Client: The target is immunity protein Imm6: MARSSKNKEELLLQSFDILKNNLENNSGKIQDIIVKIAKSNISLAIDMWRYVLTNGEAIIKRDGFHFTSGMLYSLERKIGSEEVIIILNENEDILEYVFGKSDSIYPSYIWDALRYGYIELAEKMYNLVKKNRYKEESLAQIVEEICDSFASEFDYIQDVDDDDDDSYEEEENQANEVASVLLKWVGNLKDKEAKARITVALIDYV

The starting binder is this nanobody, with both chains numbered sequentially: DVQLQASGGGSVQAGGSLRLSCVASQNPSNFMTTGWYRQVPGSQRERVALILYSRIFYAGSVEGRFTISRDNAKNSIYLQMNNLKPEDSAVYYCRARNRDKYWGQGTQVTVSS

Predicted complex (target, then binder):
Amino acid sequence: MARSSKNKEELLLQSFDILKNNLENNSGKIQDIIVKIAKSNISLAIDMWRYVLTNGEAIIKRDGFHFTSGMLYSLERKIGSEEVIIILNENEDILEYVFGKSDSIYPSYIWDALRYGYIELAEKMYNLVKKNRYKEESLAQIVEEICDSFASEFDYIQDVDDDDDDSYEEEENQANEVASVLLKWVGNLKDKEAKARITVALIDYV
Amino acid sequence: DVQLQASGGGSVQAGGSLRLSCVASQNPSNFMTTGWYRQVPGSQRERVALILYSRIFYAGSVEGRFTISRDNAKNSIYLQMNNLKPEDSAVYYCRARNRDKYWGQGTQVTVSS
């Protein structure tokens, strides 16, 4: 039984070294190990995740939605959504797997990148999703979901009280920056009804 | 409901340091913004430092001297104030915001020459 965080990490690493030799039967436990290590040693957790993505691709394709989506969800709950965005921003191979090769598409992570100010990352995510053989209908749904999230988060800026709000310049600047990106993505959509609905949602930024 | 409890004010000589703390009733990352404001009697509150999601902004008058930070595990937001000047004397308030604004009670900072 582990008696310190260093001892717990060593036991988890030893378990990973054993279980990694049979990824297909141990994918759930391997995910648990990576998530537990991420709380105290993100670098090691990322190395383990990279190992699974590199050595388990055929097995992950069979169960890939479950592993990839479960990993992202579990990491988000363990270390927070912003830390997940930082990981994706700093590890392009993992980013490309999640958004370009995985059968999972997560518009909420594109929205998180936008709202946390990782604009270049959000553009990369969007372009990876767009390049996938994704149908135009599904791309429009993803863009609309992100735009609805934007409208819900930032629509209050139009109604704020000026008494204490020299500070709202930064909020307004960020909202305008994000809106500029979203309007560009909307303009490239072919689905006229989706464009119309999104235009209504974004009207204060058109 | 959201409650914020600010503390750490006091009296210091010019050039001194103080660290303000604000304990929230929930995780500060649940808010779009968290920050510190100050007010001198007879003036409007002014923003000193802001965390907007992950981005940090400072008033020009305190940039380089003050550092805002947060510890989500302790539900706390901090303002480290270094190289304090008499002009920094004010009541300091922490604020958290989504749609609604939530203010802490003030803590007095007095910097003497």

Consultant: The structures and binding effects, however plausible, are predictions rather than measurements.

Client: Does the F57S variant weaken or strengthen the binder's association with the target?

Consultant: It is predicted to weaken it greatly. The binder's F57, in CDR2, rests against E170 on a target helix, and with serine the binder cannot be placed reliably. The ring may provide support that this design needs. The starting sequence remains our reference, the best design so far.

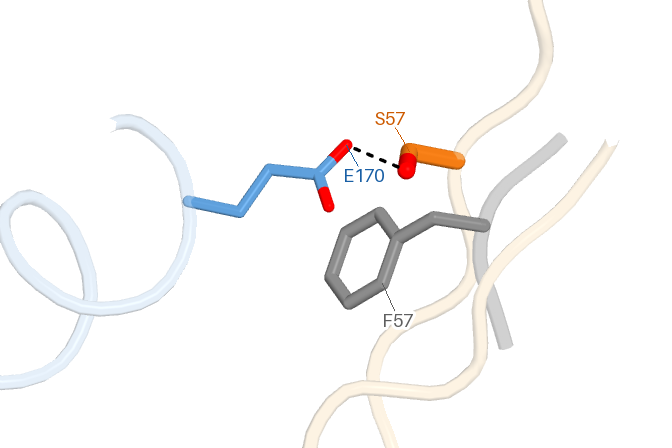
F57S beside target E170, with the old side chain gray, the new one orange and target residues blue. Throughout, dashed lines are the polar contacts of just the one model drawn; the text follows the consensus of the predictions, so the two can differ.

Client: How's binding affected by L52V, Y53V and S54K together?

Consultant: Positively, in the prediction, so this becomes the reference. In CDR2, V52 keeps leucine's contacts with target E170 and E171 but not Q174. V53 picks up Q174 and keeps target Y116, giving up R115 and a hydrogen bond to E153. K54 trades serine's hydrogen bonds to target E82 and the Y116 backbone for packing along Y116, G117 and Y118. The binder's T33 also gains a hydrogen bond to target E171. The smaller valines may let the loop settle better, but no single substitution can take the credit.

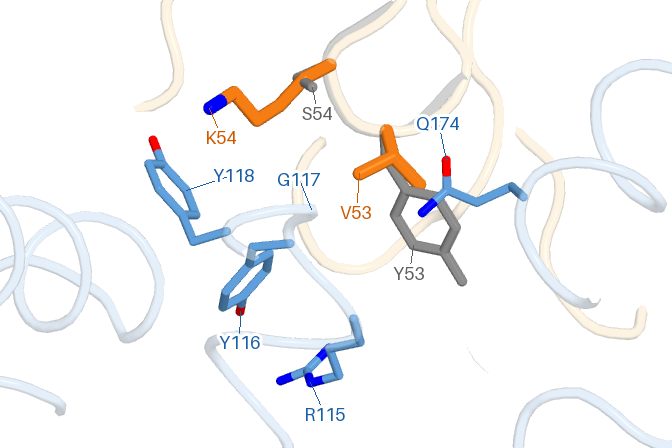
Y53V and S54K, with the old binder laid onto the new pose, near target R115, Y116, G117, Y118 and Q174.

Client: If R99V went into the binder, would the complex be more or less stable?

Consultant: Less stable, as modelled, so the reference stands. R99 in CDR3 forms a salt bridge with target D155, hydrogen-bonds to the S152 backbone and leans on Y156. Valine keeps only the Y156 contact, which suggests that arginine's charged tip matters.

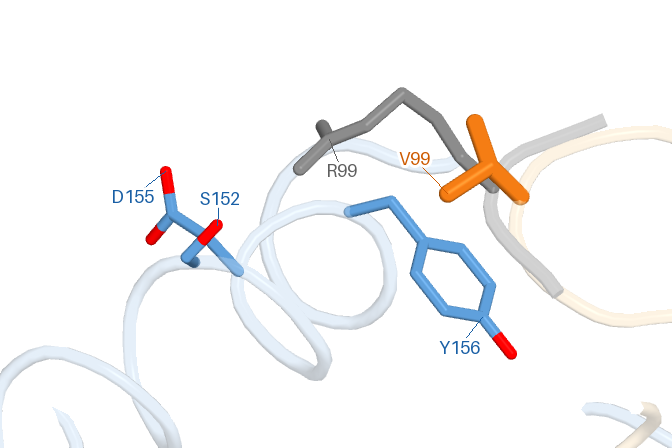
R99V near target S152, D155 and Y156.

Client: Might you tell me if M32F, K54S and N98G make this a weaker binder?

Consultant: Yes, a far weaker one by prediction, with no dependable binding geometry. In the reference, M32 of CDR1 nestles among target F154, I157, E171 and Q174, binder K54 lies along target Y116 to Y118, and binder N98 makes a backbone hydrogen bond with target Y156. Crowding at 32, lost packing at 54 or a floppier CDR3 could each contribute.

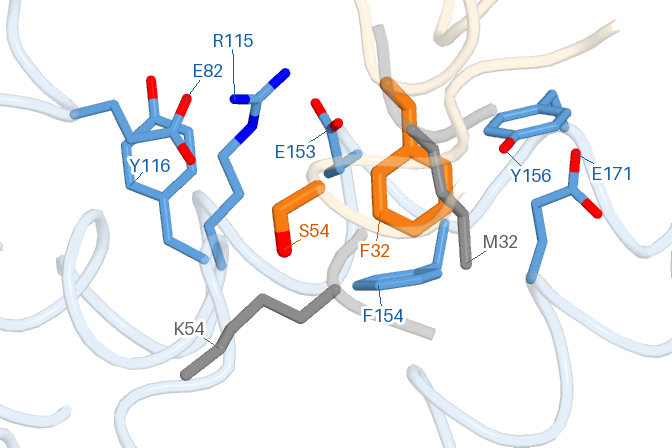
M32F and K54S with target residues including E82, Y116, F154 and E171.

Client: Which direction does affinity move with K54N, F57Y and R99S?

Consultant: Predicted affinity moves downward, so none is kept. Binder N54 replaces lysine's packing with a hydrogen bond to the target's G117 backbone, while binder Y57 still meets target E170. Serine at 99 retains target Y156 but loses D155 and S152. That echoes R99V, though the effects cannot be separated here.

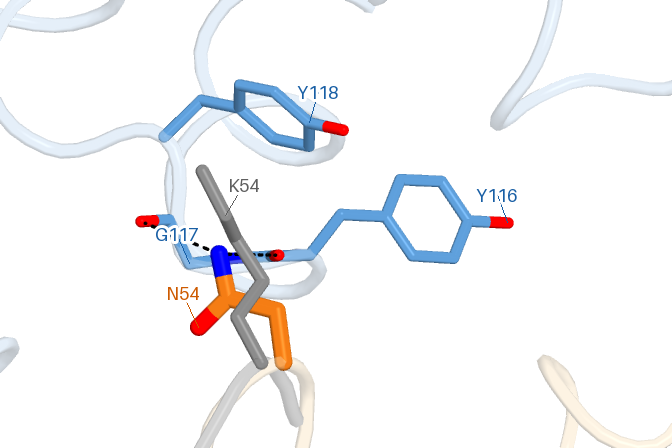
K54N beside target Y116, G117 and Y118.

Client: Does the variant with R97N, R99V and K101N weaken or strengthen the association?

Consultant: It weakens the computed association sharply, leaving no trustworthy placement. All three CDR3 residues form salt bridges in the reference: R97 with target D165 and E171, R99 with target D155, and K101 with target D165. Removing so much positive charge probably suits this acidic surface poorly.

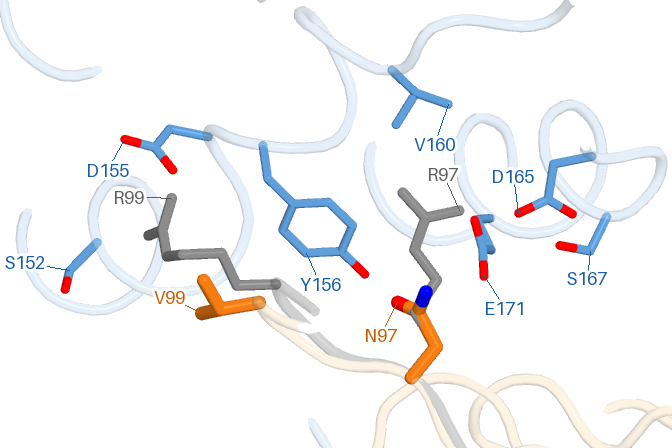
R99V and R97N, laid onto the reference pose, near target S152, D155, Y156, D165 and E171.

Client: How's binding affected by T33R, R97K and K101D?

Consultant: Very negatively, the prediction says, and the new contacts are uncertain. Arginine may be too bulky where binder T33 hydrogen-bonds to target E171. Lysine at 97 keeps the charge but lacks arginine's forked tip, and aspartate at 101 could repel target D165, the lysine's former partner.

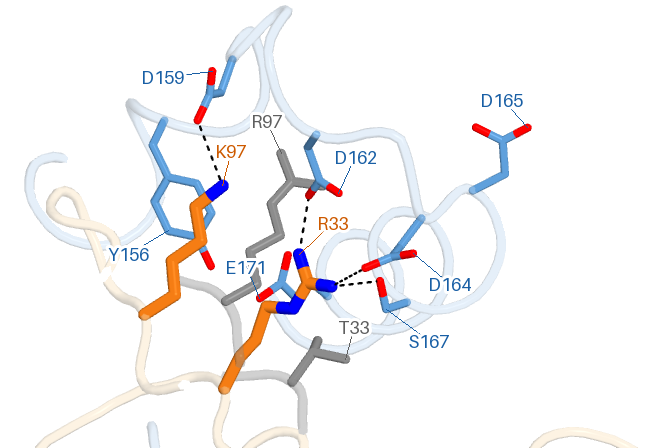
T33R and R97K with target residues including Y156, D165, S167 and E171.

Client: If K54V, F57D and R95Y went in, would the complex be more or less stable?

Consultant: Much less stable, by prediction, and no clear bound arrangement emerges. Valine shortens the side chain lying along target Y116 to Y118, and aspartate brings a like charge toward target E170. Tyrosine cannot reproduce the salt bridges from binder R95 to target D165 and E171. Which matters most is unresolved.

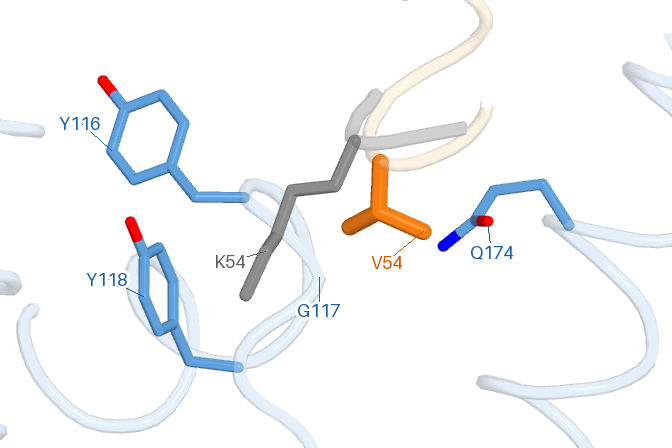
K54V, laid onto the reference pose, near target Y116, G117, Y118 and Q174.

Client: I wonder whether M32F alone makes this a weaker binder.

Consultant: Yes, it is expected to be far weaker. Phenylalanine touches the same target residues as methionine, F154, I157, E171 and Q174, while binder K101 loses its packing and salt bridge with target D165. The local contacts don't explain so large a drop. Perhaps a rigid ring fits poorly where a flexible chain can adapt.

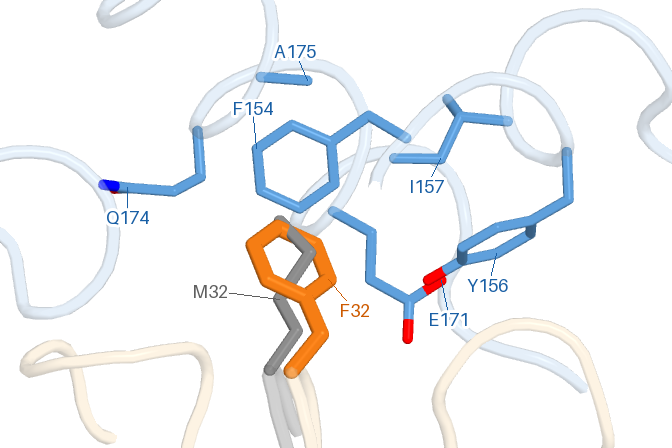
M32F among target F154, Y156, I157, E171, Q174 and A175.

Client: Which direction does affinity move with K54G?

Consultant: Steeply downward, as computed, and the binder's position becomes uncertain. Glycine has no side chain to lay against target Y116, G117 and Y118, and it may also loosen CDR2. The reference keeps its lysine.

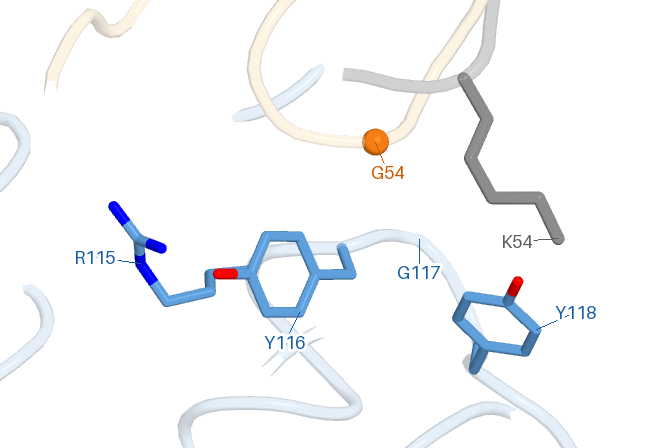
K54G beside target R115, Y116, G117 and Y118.

Client: Does R95Q weaken or strengthen the association?

Consultant: It strengthens the predicted association and joins the reference. In CDR3, R95 has salt bridges to target D165 and E171 and a hydrogen bond to S167, whereas glutamine hydrogen-bonds to target D166. Elsewhere, binder R55 gains contacts with target N173 and Q174, while binder R47 loses target D166 and E170. The interface may be settling into a better fit, even at the price of salt bridges.

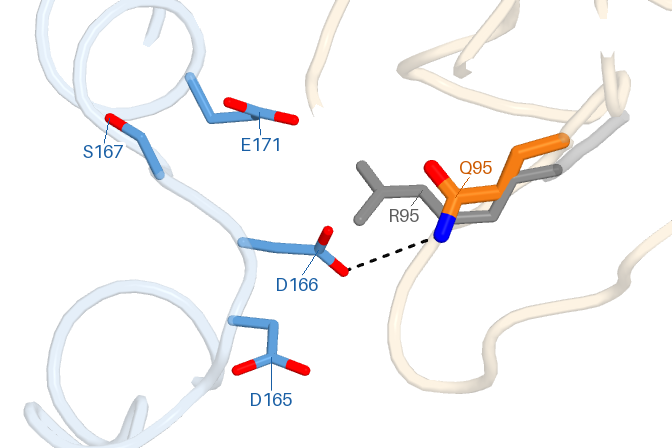
R95Q near target D165, D166, S167 and E171.

Client: How's binding affected by L50N?

Consultant: Negatively, as modelled, so leucine stays. Neither residue at this CDR2 position touches the target consistently, yet binder R55 loses its contacts with target N173 and Q174. The effect seems indirect, with leucine perhaps supporting the loop's shape.

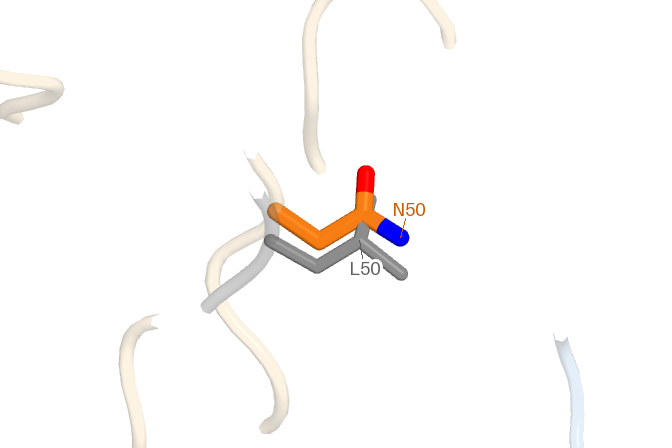
L50N, with no target residue close enough to be drawn.

Client: If F57S went into the present reference, would the complex be more or less stable?

Consultant: More stable, the prediction says, making this the new reference. F57 by now only grazes target E170, whereas serine sits against it. Binder R55 gains a salt bridge to that glutamate and binder M32 reaches target Y156, although framework R70 loses its bridge to target E82. The same substitution is very damaging in the starting design, so the intervening changes have presumably made the ring dispensable.

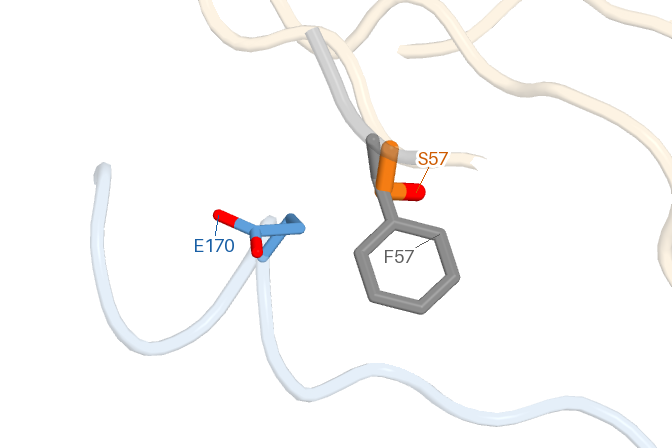
F57S beside target E170.

Client: Could you tell me if M32I, R55L and N98H make this a weaker binder?

Consultant: Yes, much weaker in the prediction, without a credible bound structure. Leucine cannot supply binder R55's salt bridges to target E170 and E177 or its hydrogen bonds to N173 and Q174. Branched isoleucine may also fit badly against target F154, Y156 and I157. Binder N98 only brushes target Y156, but no substitution can be singled out.

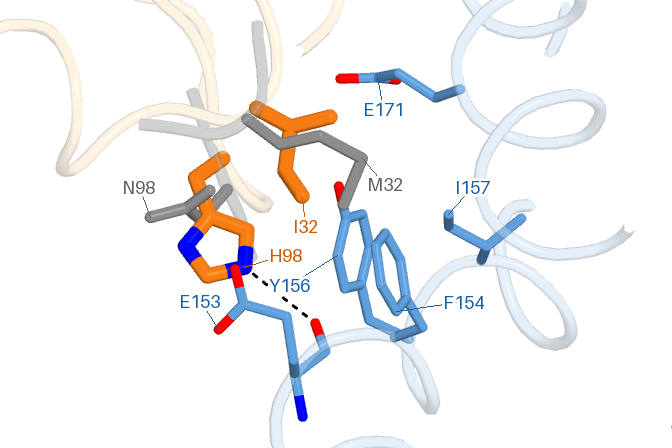
M32I and N98H near target E153, F154, Y156, I157 and E171.

Client: Which direction does affinity move with K54A?

Consultant: Computed affinity moves downward. Binder K54 lies against target G117 and Y118 and hydrogen-bonds to the latter, while alanine makes no lasting contact. Along with the glycine result, this suggests that the position needs reach.

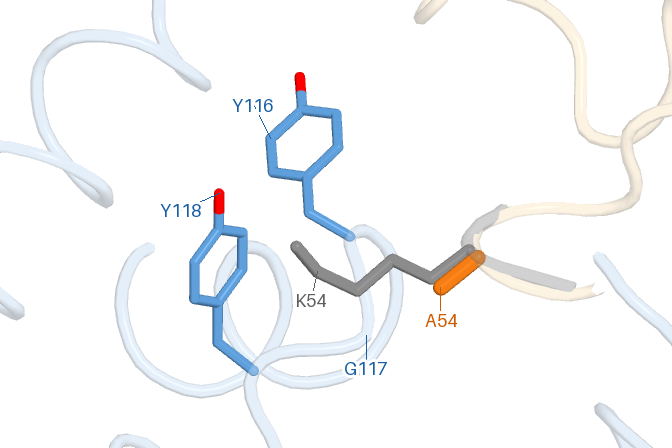
K54A beside target Y116, G117 and Y118.

Client: Does the variant with S57T, N98K and K101G weaken or strengthen the association?

Consultant: It is predicted to weaken it. Threonine at 57 keeps the contact with target E170, and lysine at 98 adds a salt bridge to target E153 and a backbone hydrogen bond with Y156. Glycine at 101, however, forfeits salt bridges to target D164 and D166. That loss may outweigh the gains, though it isn't tested alone.

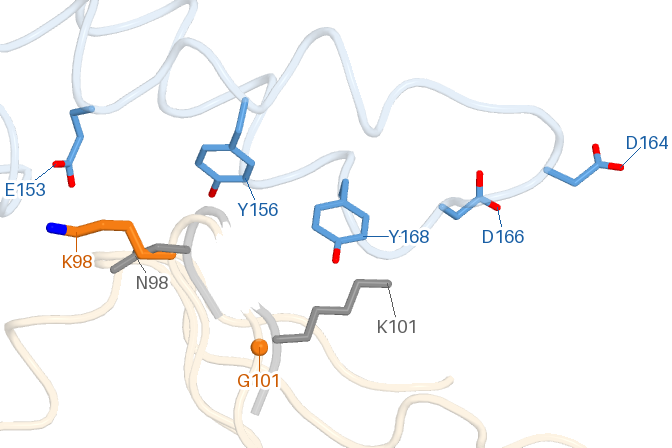
N98K and K101G near target E153, Y156, D164, D166 and Y168.

Client: Which design comes out best overall?

Consultant: The one carrying L52V, Y53V, S54K, F57S and R95Q, predicted to bind far better than the start: DVQLQASGGGSVQAGGSLRLSCVASQNPSNFMTTGWYRQVPGSQRERVALIVVKRISYAGSVEGRFTISRDNAKNSIYLQMNNLKPEDSAVYYCQARNRDKYWGQGTQVTVSS

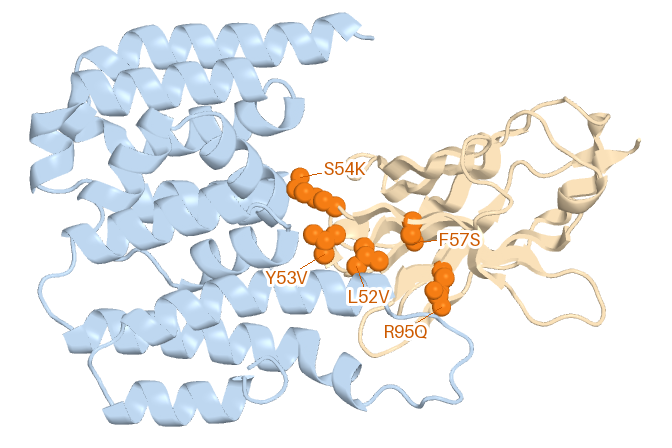
The final complex, with the target pale blue, the binder pale orange and side chains that differ from the start as orange spheres.

Client: What does this target want from a binder?

Consultant: The predictions favor well-placed positive charge against its acidic surface. Binder R55 pairs with target E170 and E177, binder R97 with target D166 and E171, binder R99 with target D155, and binder K101 with target D164 and D166. Of these, only R99 is tested alone. Charge isn't preferred everywhere, since neutral glutamine does better than arginine at binder position 95.

They also favor flexible methionine at 32 against the target's F154, Y156 and I157, and a long lysine at 54 reaching target Y118. The best design has threonine at 33 bonding to target E171, compact valines at 52 and 53, and leucine at 50, apparently for support. Serine at 57 helps only with the other retained substitutions in place.

They disfavor phenylalanine at 32, short side chains at 54 and stripping the basic residues from 97 to 101. New acidic residues facing the target's carboxylates also look risky, though that evidence comes only from combined substitutions.